Scientist: A tryptophan on an exposed strand marks this site on our target, a uracil-DNA glycosylase-like domain-containing protein from Micromonospora.

The target sequence is: MDLTSAARANRDTETVKAKLARLDEPHIAPISRLVEEIRVLVGHRELPYVDPTFGGVAAEVLFLSDTPSRTAATKSTLLSLDNDEATSAHVWEFYRAAGLARERCVHWTALPWLPADSRRRIERATVESALPWLARLIDLLPQLKLVVTMGEVARQAFSLYLFREDARLVPWLAVAPPTGRTRTASPLLWNDIERAFDVAARVAAPERGRP

The starting minibinder, of 94 residues, is: MLSREEVKEIVLEIAREFGFDEELVEEIFDSLKPVSSIEFSEDGDFKDYVTVSREEFRDSTAKFSGFFDSDTLYILFKDEDGKLYARELRRRRR

Backbone model:
Amino acid sequence: MDLTSAARANRDTETVKAKLARLDEPHIAPISRLVEEIRVLVGHRELPYVDPTFGGVAAEVLFLSDTPSRTAATKSTLLSLDNDEATSAHVWEFYRAAGLARERCVHWTALPWLPADSRRRIERATVESALPWLARLIDLLPQLKLVVTMGEVARQAFSLYLFREDARLVPWLAVAPPTGRTRTASPLLWNDIERAFDVAARVAAPERGRP
Amino acid sequence: MLSREEVKEIVLEIAREFGFDEELVEEIFDSLKPVSSIEFSEDGDFKDYVTVSREEFRDSTAKFSGFFDSDTLYILFKDEDGKLYARELRRRRR
Repeated sequence: MDLTSAARANRDTETVKAKLARLDEPHIAPISRLVEEIRVLVGHRELPYVDPTFGGVAAEVLFLSDTPSRTAATKSTLLSLDNDEATSAHVWEFYRAAGLARERCVHWTALPWLPADSRRRIERATVESALPWLARLIDLLPQLKLVVTMGEVARQAFSLYLFREDARLVPWLAVAPPTGRTRTASPLLWNDIERAFDVAARVAAPERGRP
Repeated sequence: MLSREEVKEIVLEIAREFGFDEELVEEIFDSLKPVSSIEFSEDGDFKDYVTVSREEFRDSTAKFSGFFDSDTLYILFKDEDGKLYARELRRRRR
């Protein structure tokens, strides 16, 4: 199946199975190991692996969302724009419209697991407890040129990260999450998301392929 | 790690795309002079940042980044001691 030809490719269980078989490939294996470490610490609850069709440690752009979606955490077990849900389909279309190469990008979440009660506000202390994992993820990205936070928890997490002594200073865009709620509530916020993907595509452009 | 010029190019892309004053961005990077320290609020909201003032930096110690938050671009940099500075720009009316 051509993974770039339509949104929601992870609806197909054979597609997901094929991706899960690739979690030990060199570009993604260090990130898969980080995920496995977190899963052990939090009791293997609803925490997805990272889709190996993305750039892994070669990524030039990091997209940071608040938390995994329920689909990512409990159905596909992959953090992926190919998941069978509206938000992922929106991200799929933003990649397509911008001409953004997924191989130059990686997705992560400020809180790596799905909270038990999605209606509760995520406390700062919870965000702070996950900062070491965000810092380790960023340390795995030597080619990183741009961070795009998509949500208030992600924005808070990256803000707090910048005050670490070991923090890397990289260009950063903060936008609203690409959810249907954002789209309905504000065309201006939606347009800013689209523009952020356009900037990401230019930053990640294959200019002579220099690492 | 990104060079100073690579960061500048990315921040200019942000400024161009979101409608910030590119000449002012250039001036900030050309000055290499941070102006004050920043402290985040407990909630991590950049709107509580300390105002920027002028200071002179050495090229080898300055690191820059950009941050966009609604109508505001923050250009962030650290000195050799790890102290974080910001310069704030407002987006023009759309």

Colleague: None of these binders has been made or assayed, so structures and binding effects alike are predictions. Each design alters the best binder so far, the parent sequence.

Scientist: Take Glu42→Val/Ser65→Leu/Leu76→Met. The loop glutamate has a backbone hydrogen bond with target Arg124, and the other two, on strands, touch target Leu169.

Colleague: That design is a poorer predicted binder. The pose shifts, losing those contacts and a salt bridge to target Arg155. No single swap can be blamed.

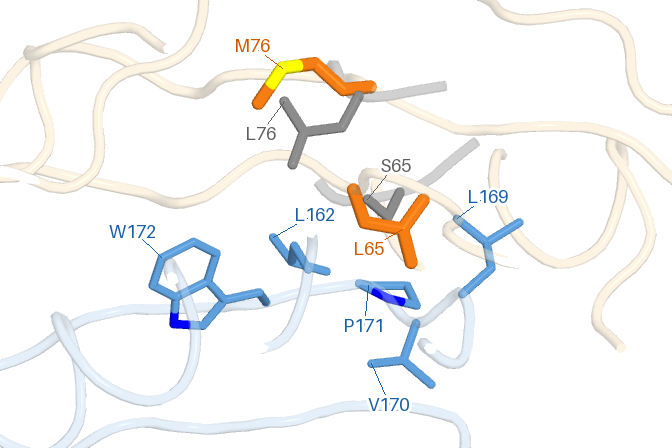
Ser65→Leu/Leu76→Met, with old side chains in gray, new ones in orange, and target residues including Leu169 and Trp172 in blue. The close-ups each come from a single predicted structure, whose polar contacts are dashed; the text counts only contacts that most of the models share.

Scientist: What about Phe40→Ile, where the first strand meets target Ser159 and Phe163?

Colleague: It is expected to enhance affinity and joins the parent sequence. Isoleucine keeps both contacts and adds target Leu160, so its branched shape may fit this helix better.

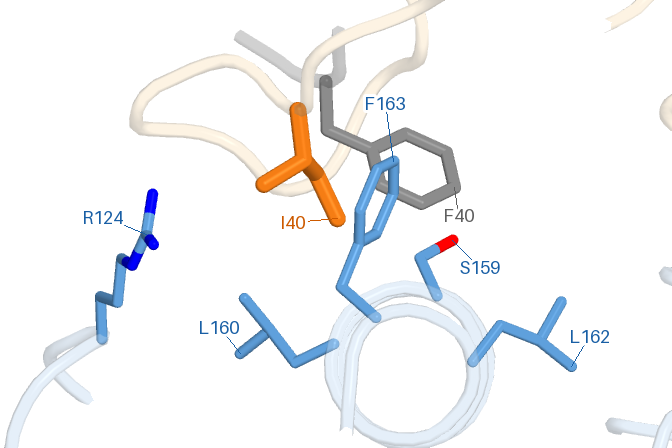
Phe40→Ile with target Ser159, Leu160 and Phe163.

Scientist: And Ile10→Leu/Ser65→Ala/Lys78→Glu? The helix isoleucine rests against target Lys145, Pro171 and Val203. The serine and lysine touch target Leu169 and hydrogen-bond to nearby target backbone.

Colleague: This is a far poorer predicted binder, with no reliable placement. Both hydrogen-bond donors disappear, which may matter, but the three effects cannot be separated.

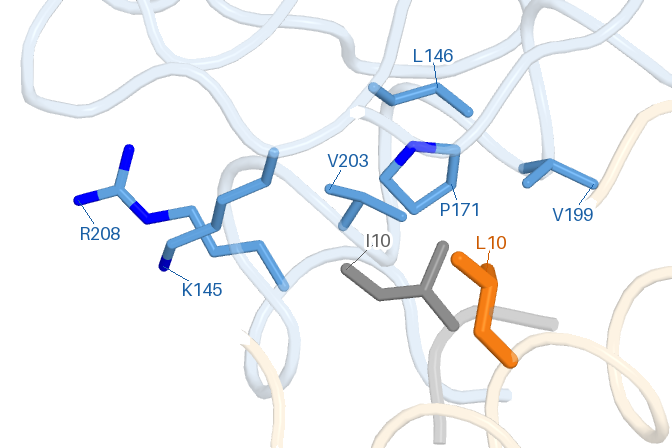
Ile10→Leu with target Lys145, Pro171 and Val203.

Scientist: How does Met1→Gln/Asp45→Tyr/Lys63→Tyr fare? The second-strand aspartate pairs with target Arg155, while the methionine and lysine graze target Arg168 and Leu169.

Colleague: Predicted affinity is about unchanged, and the parent sequence stays. The light contacts vanish, and binder Tyr45 lies against the arginine, perhaps compensating for the lost salt bridge.

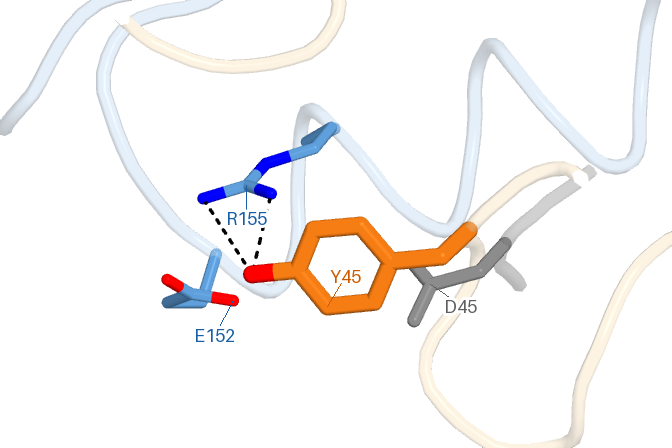
Asp45→Tyr with target Glu152 and Arg155.

Scientist: Consider Phe67→Val/Lys78→Asn/Leu84→Phe, across three strands. The phenylalanine touches target Trp172, the lysine bonds to the backbone of target Leu162 and Arg164, and the leucine meets target Leu162 and Phe163.

Colleague: Together they are expected to reduce affinity. All those contacts go, plausibly explaining the decline, and the asparagine only brushes target Leu169.

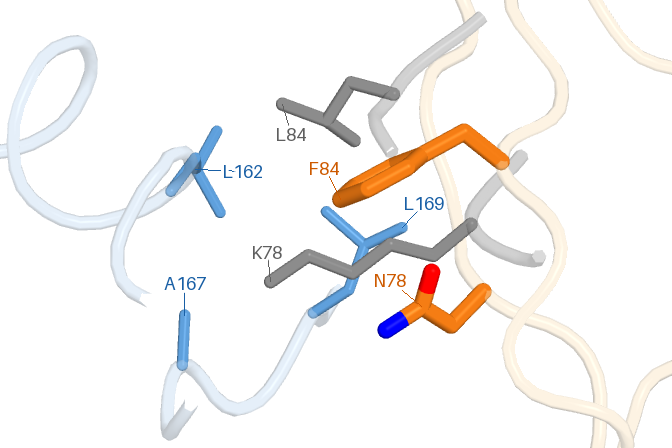
Lys78→Asn/Leu84→Phe with target Leu162, Ala167 and Leu169, the old binder overlaid on the new pose.

Scientist: What does Ile10→Tyr do alone, against target Lys145, Pro171 and Val203?

Colleague: It gives a much poorer predicted binder, whose position is uncertain. The large, polar-tipped ring probably cannot fit where isoleucine sits.

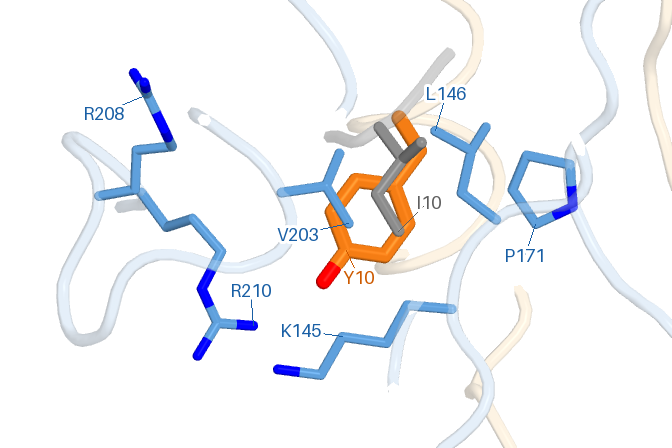
Ile10→Tyr with target Lys145, Pro171 and Val203.

Scientist: And Ile38→Val/Arg54→Glu/Phe64→Ile? The first-strand isoleucine touches target Phe163, the loop arginine has no lasting target contact, and the third-strand phenylalanine grazes target Leu169.

Colleague: This is a better predicted binder, and all three swaps carry forward. Binder Ile64 still grazes that leucine, while the other two make no consistent contact. The interface does not explain the gain.

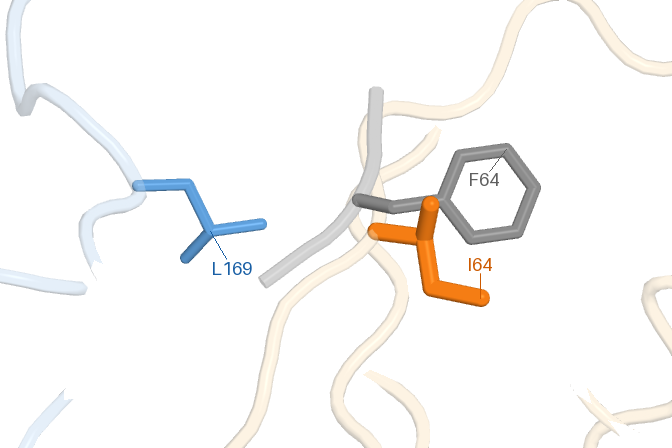
Phe64→Ile with target Leu169.

Scientist: What of Ser41→Thr, at a first-strand position with no regular target partner?

Colleague: It is expected to reduce affinity. A backbone hydrogen bond with target Arg124 appears, so the contacts leave the loss unexplained.

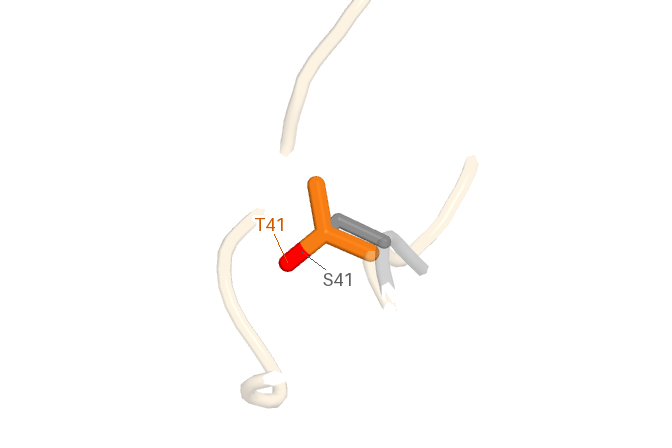
Ser41→Thr, with no target residue near enough to draw.

Scientist: Phe18→Trp changes a helix residue lying among target Leu173, Asp192, Arg195 and Ala196. What happens?

Colleague: The design is a far poorer predicted binder. Tryptophan keeps the same neighbours, but binder Arg91 loses its salt bridge to target Asp192. The larger ring may crowd the pocket.

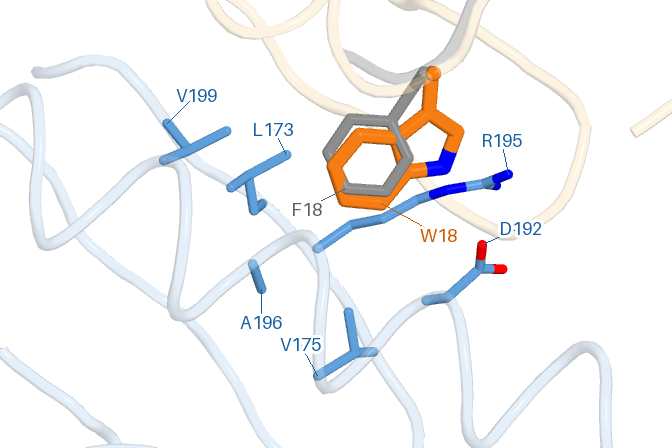
Phe18→Trp with target Leu173, Asp192, Arg195 and Ala196.

Scientist: And Leu84→Ile, on the fifth strand beside target Leu162 and Phe163?

Colleague: That swap is expected to reduce affinity. Both contacts persist, although binder Asp69 sits less closely against target Arg155. Branching nearer the backbone may suit this spot less well.

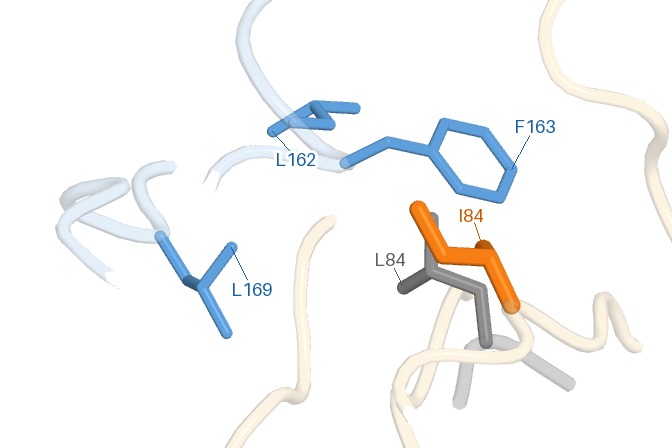
Leu84→Ile with target Leu162, Phe163 and Leu169.

Scientist: How about Asp69→Leu? This third-strand aspartate touches target Ala174 and forms a salt bridge with target Arg155.

Colleague: The result is a poorer predicted binder. Leucine merely skims the alanine and cannot pair with the arginine, which probably contributes.

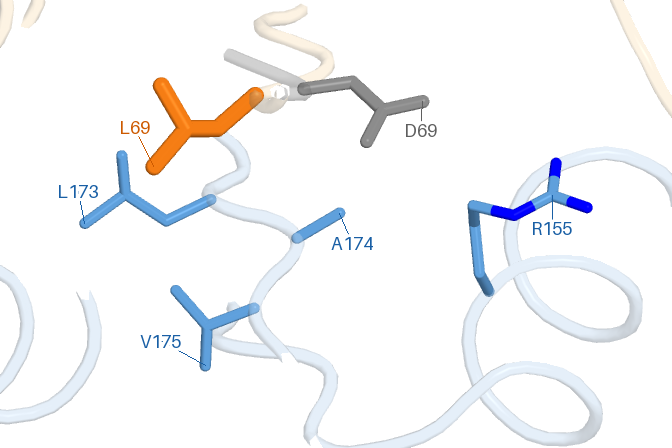
Asp69→Leu with target Arg155 and Ala174.

Scientist: What follows from Ile64→Lys, where the contact with target Leu169 is faint?

Colleague: It is expected to reduce affinity sharply. Lysine finds no stable partner, and binder Leu84 loses target Leu162. Such small changes hardly explain it; perhaps a hydrophobic side chain here supports the binder's own fold.

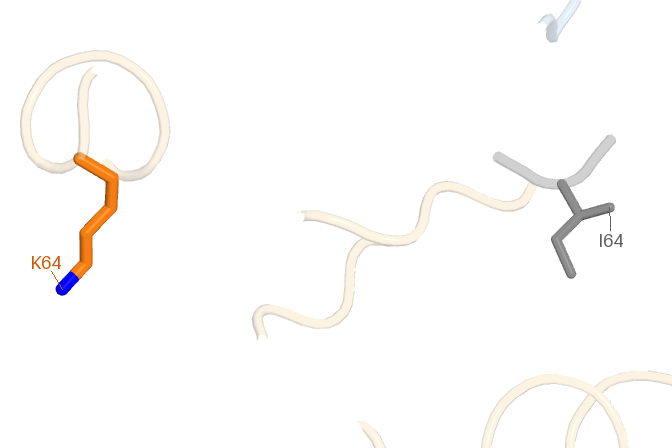
Ile64→Lys, the old binder overlaid on the new pose, with no target residue near enough to draw.

Scientist: And Phe46→Leu, on the second strand against target Trp172?

Colleague: That makes a poorer predicted binder. Leucine touches target Phe163 instead, and binder Phe67 loses target Ala174. An aromatic ring may fill this space more completely.

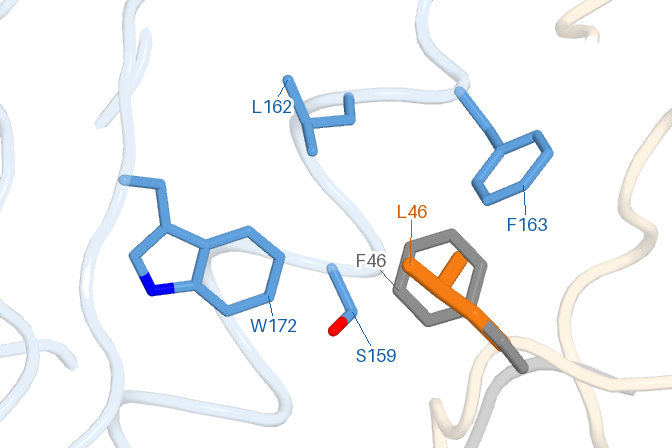
Phe46→Leu with target Phe163 and Trp172.

Scientist: What does Asp69→Glu do beside target Arg155 and Ala174?

Colleague: It is expected to reduce affinity. Both contacts and the salt bridge survive, so charge is not enough. Taken with the leucine result, this suggests that aspartate's short reach matters too.

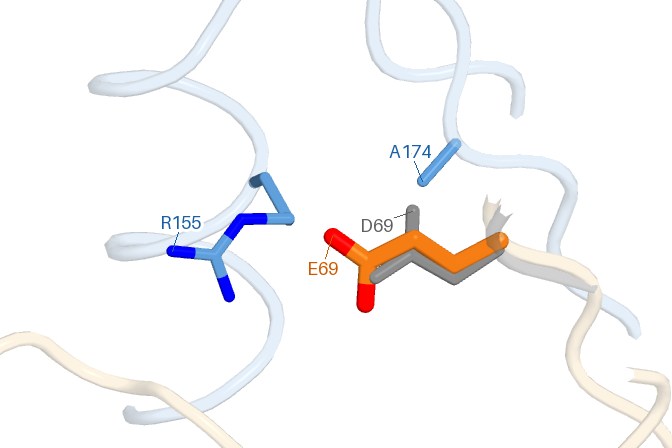
Asp69→Glu with target Arg155 and Ala174.

Scientist: Consider Glu13→Lys/Phe18→Leu/Asp43→Ala. The helix glutamate pairs with target Arg202, the phenylalanine occupies the pocket by target Leu173, and the loop aspartate brushes target Gln156.

Colleague: This is a much poorer predicted binder, and it cannot be placed with confidence. Repulsion from the arginine and an underfilled pocket are both plausible, though neither is isolated here.

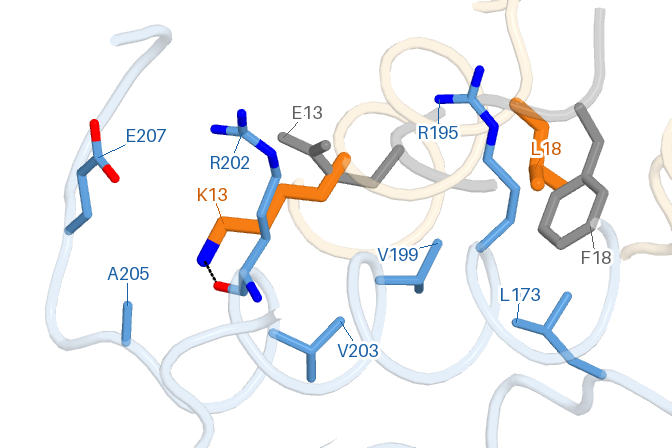
Glu13→Lys/Phe18→Leu with target Leu173, Arg195 and Arg202.

Scientist: And Phe18→Val alone, in that same pocket?

Colleague: It is expected to reduce affinity greatly, and no dependable pose emerges. With smaller and larger replacements both faring badly, the pocket seems matched to phenylalanine.

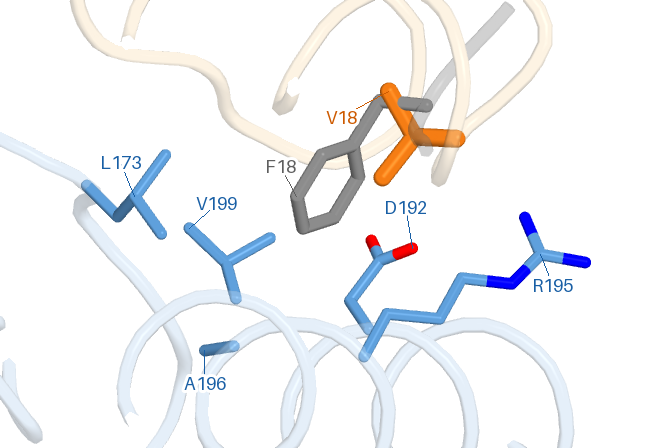
Phe18→Val with target Leu173, Asp192, Arg195 and Ala196.

Scientist: What about Phe67→Met, on the third strand against target Trp172 and Ala174?

Colleague: It is a comparable predicted binder, so the parent sequence stands. Methionine loses the alanine but keeps the tryptophan, which the earlier valine did not. A long hydrophobic side chain may suffice.

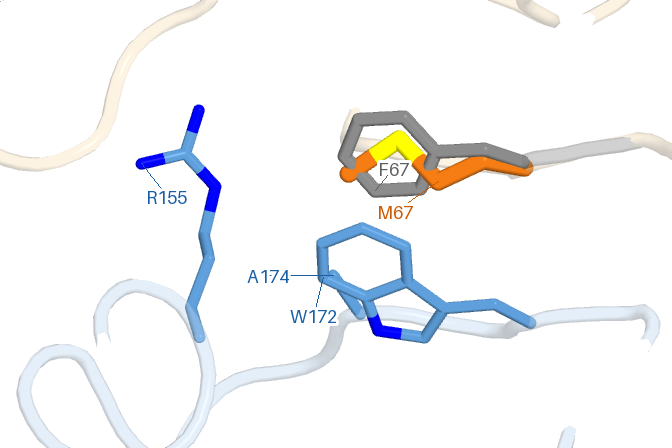
Phe67→Met with target Arg155, Trp172 and Ala174.

Scientist: And Ser36→Tyr, at a first-strand position without a persistent target contact?

Colleague: That swap is expected to enhance affinity and is kept. Tyrosine has no regular target partner either, but binder Phe46 gains target Phe163, so the effect may be indirect.

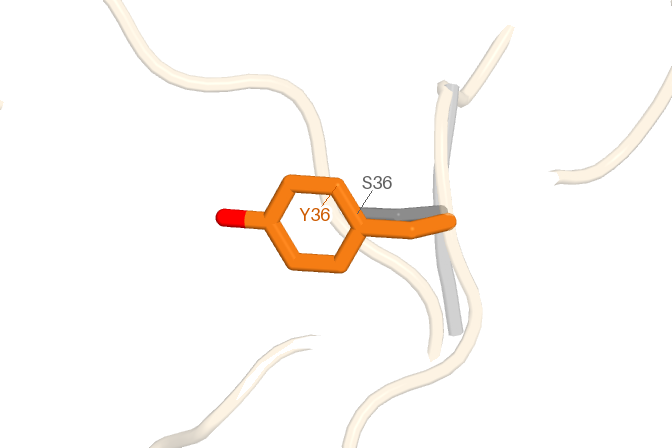
Ser36→Tyr, with no target residue near enough to draw.

Scientist: Which design is best overall?

Colleague: The one carrying Ser36→Tyr/Ile38→Val/Phe40→Ile/Arg54→Glu/Phe64→Ile. It is a far better predicted binder than the start, with a confidently modelled interface.

Its sequence is: MLSREEVKEIVLEIAREFGFDEELVEEIFDSLKPVYSVEISEDGDFKDYVTVSEEEFRDSTAKISGFFDSDTLYILFKDEDGKLYARELRRRRR

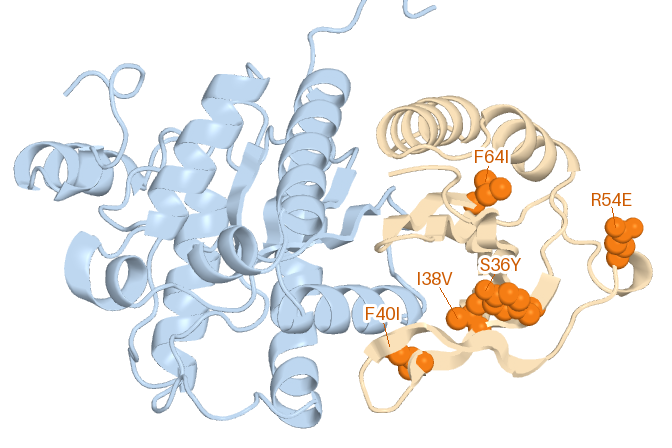
The final complex, with the target in pale blue, the binder in pale orange and side chains that differ from the start as orange spheres.

Scientist: So what does this target want from a binder?

Colleague: The predictions favor a paired strand flanked by well-fitted hydrophobic side chains. Binder Gly66 and Phe68 supply the pairing, through backbone hydrogen bonds along target Trp172 and Ala174. Between them, either phenylalanine or methionine serves at binder position 67.

On one side, the binder's helix does best with Ile10 against target Pro171 and Val203, and Phe18 in the pocket by target Leu173 and Ala196. On the other, binder Ile40, Phe46 and Leu84 gather around target Phe163. Shape appears to count, since even isoleucine is a poorer predicted substitute for that leucine.

Among the polar positions, the predictions favor a short aspartate at binder position 69, beside target Arg155, although in the final model the salt bridge to that arginine comes from binder Asp45. The best design also keeps binder Glu13 and Glu17 paired with target Arg202, and binder Lys78 bonded to target backbone, though no design isolates their contributions. Binder Tyr36 and a hydrophobic residue at position 64 are favored despite little direct contact.

The changes to avoid in the binder, on these predictions, are resizing Phe18, putting a bulky ring at position 10 and placing lysine at position 64.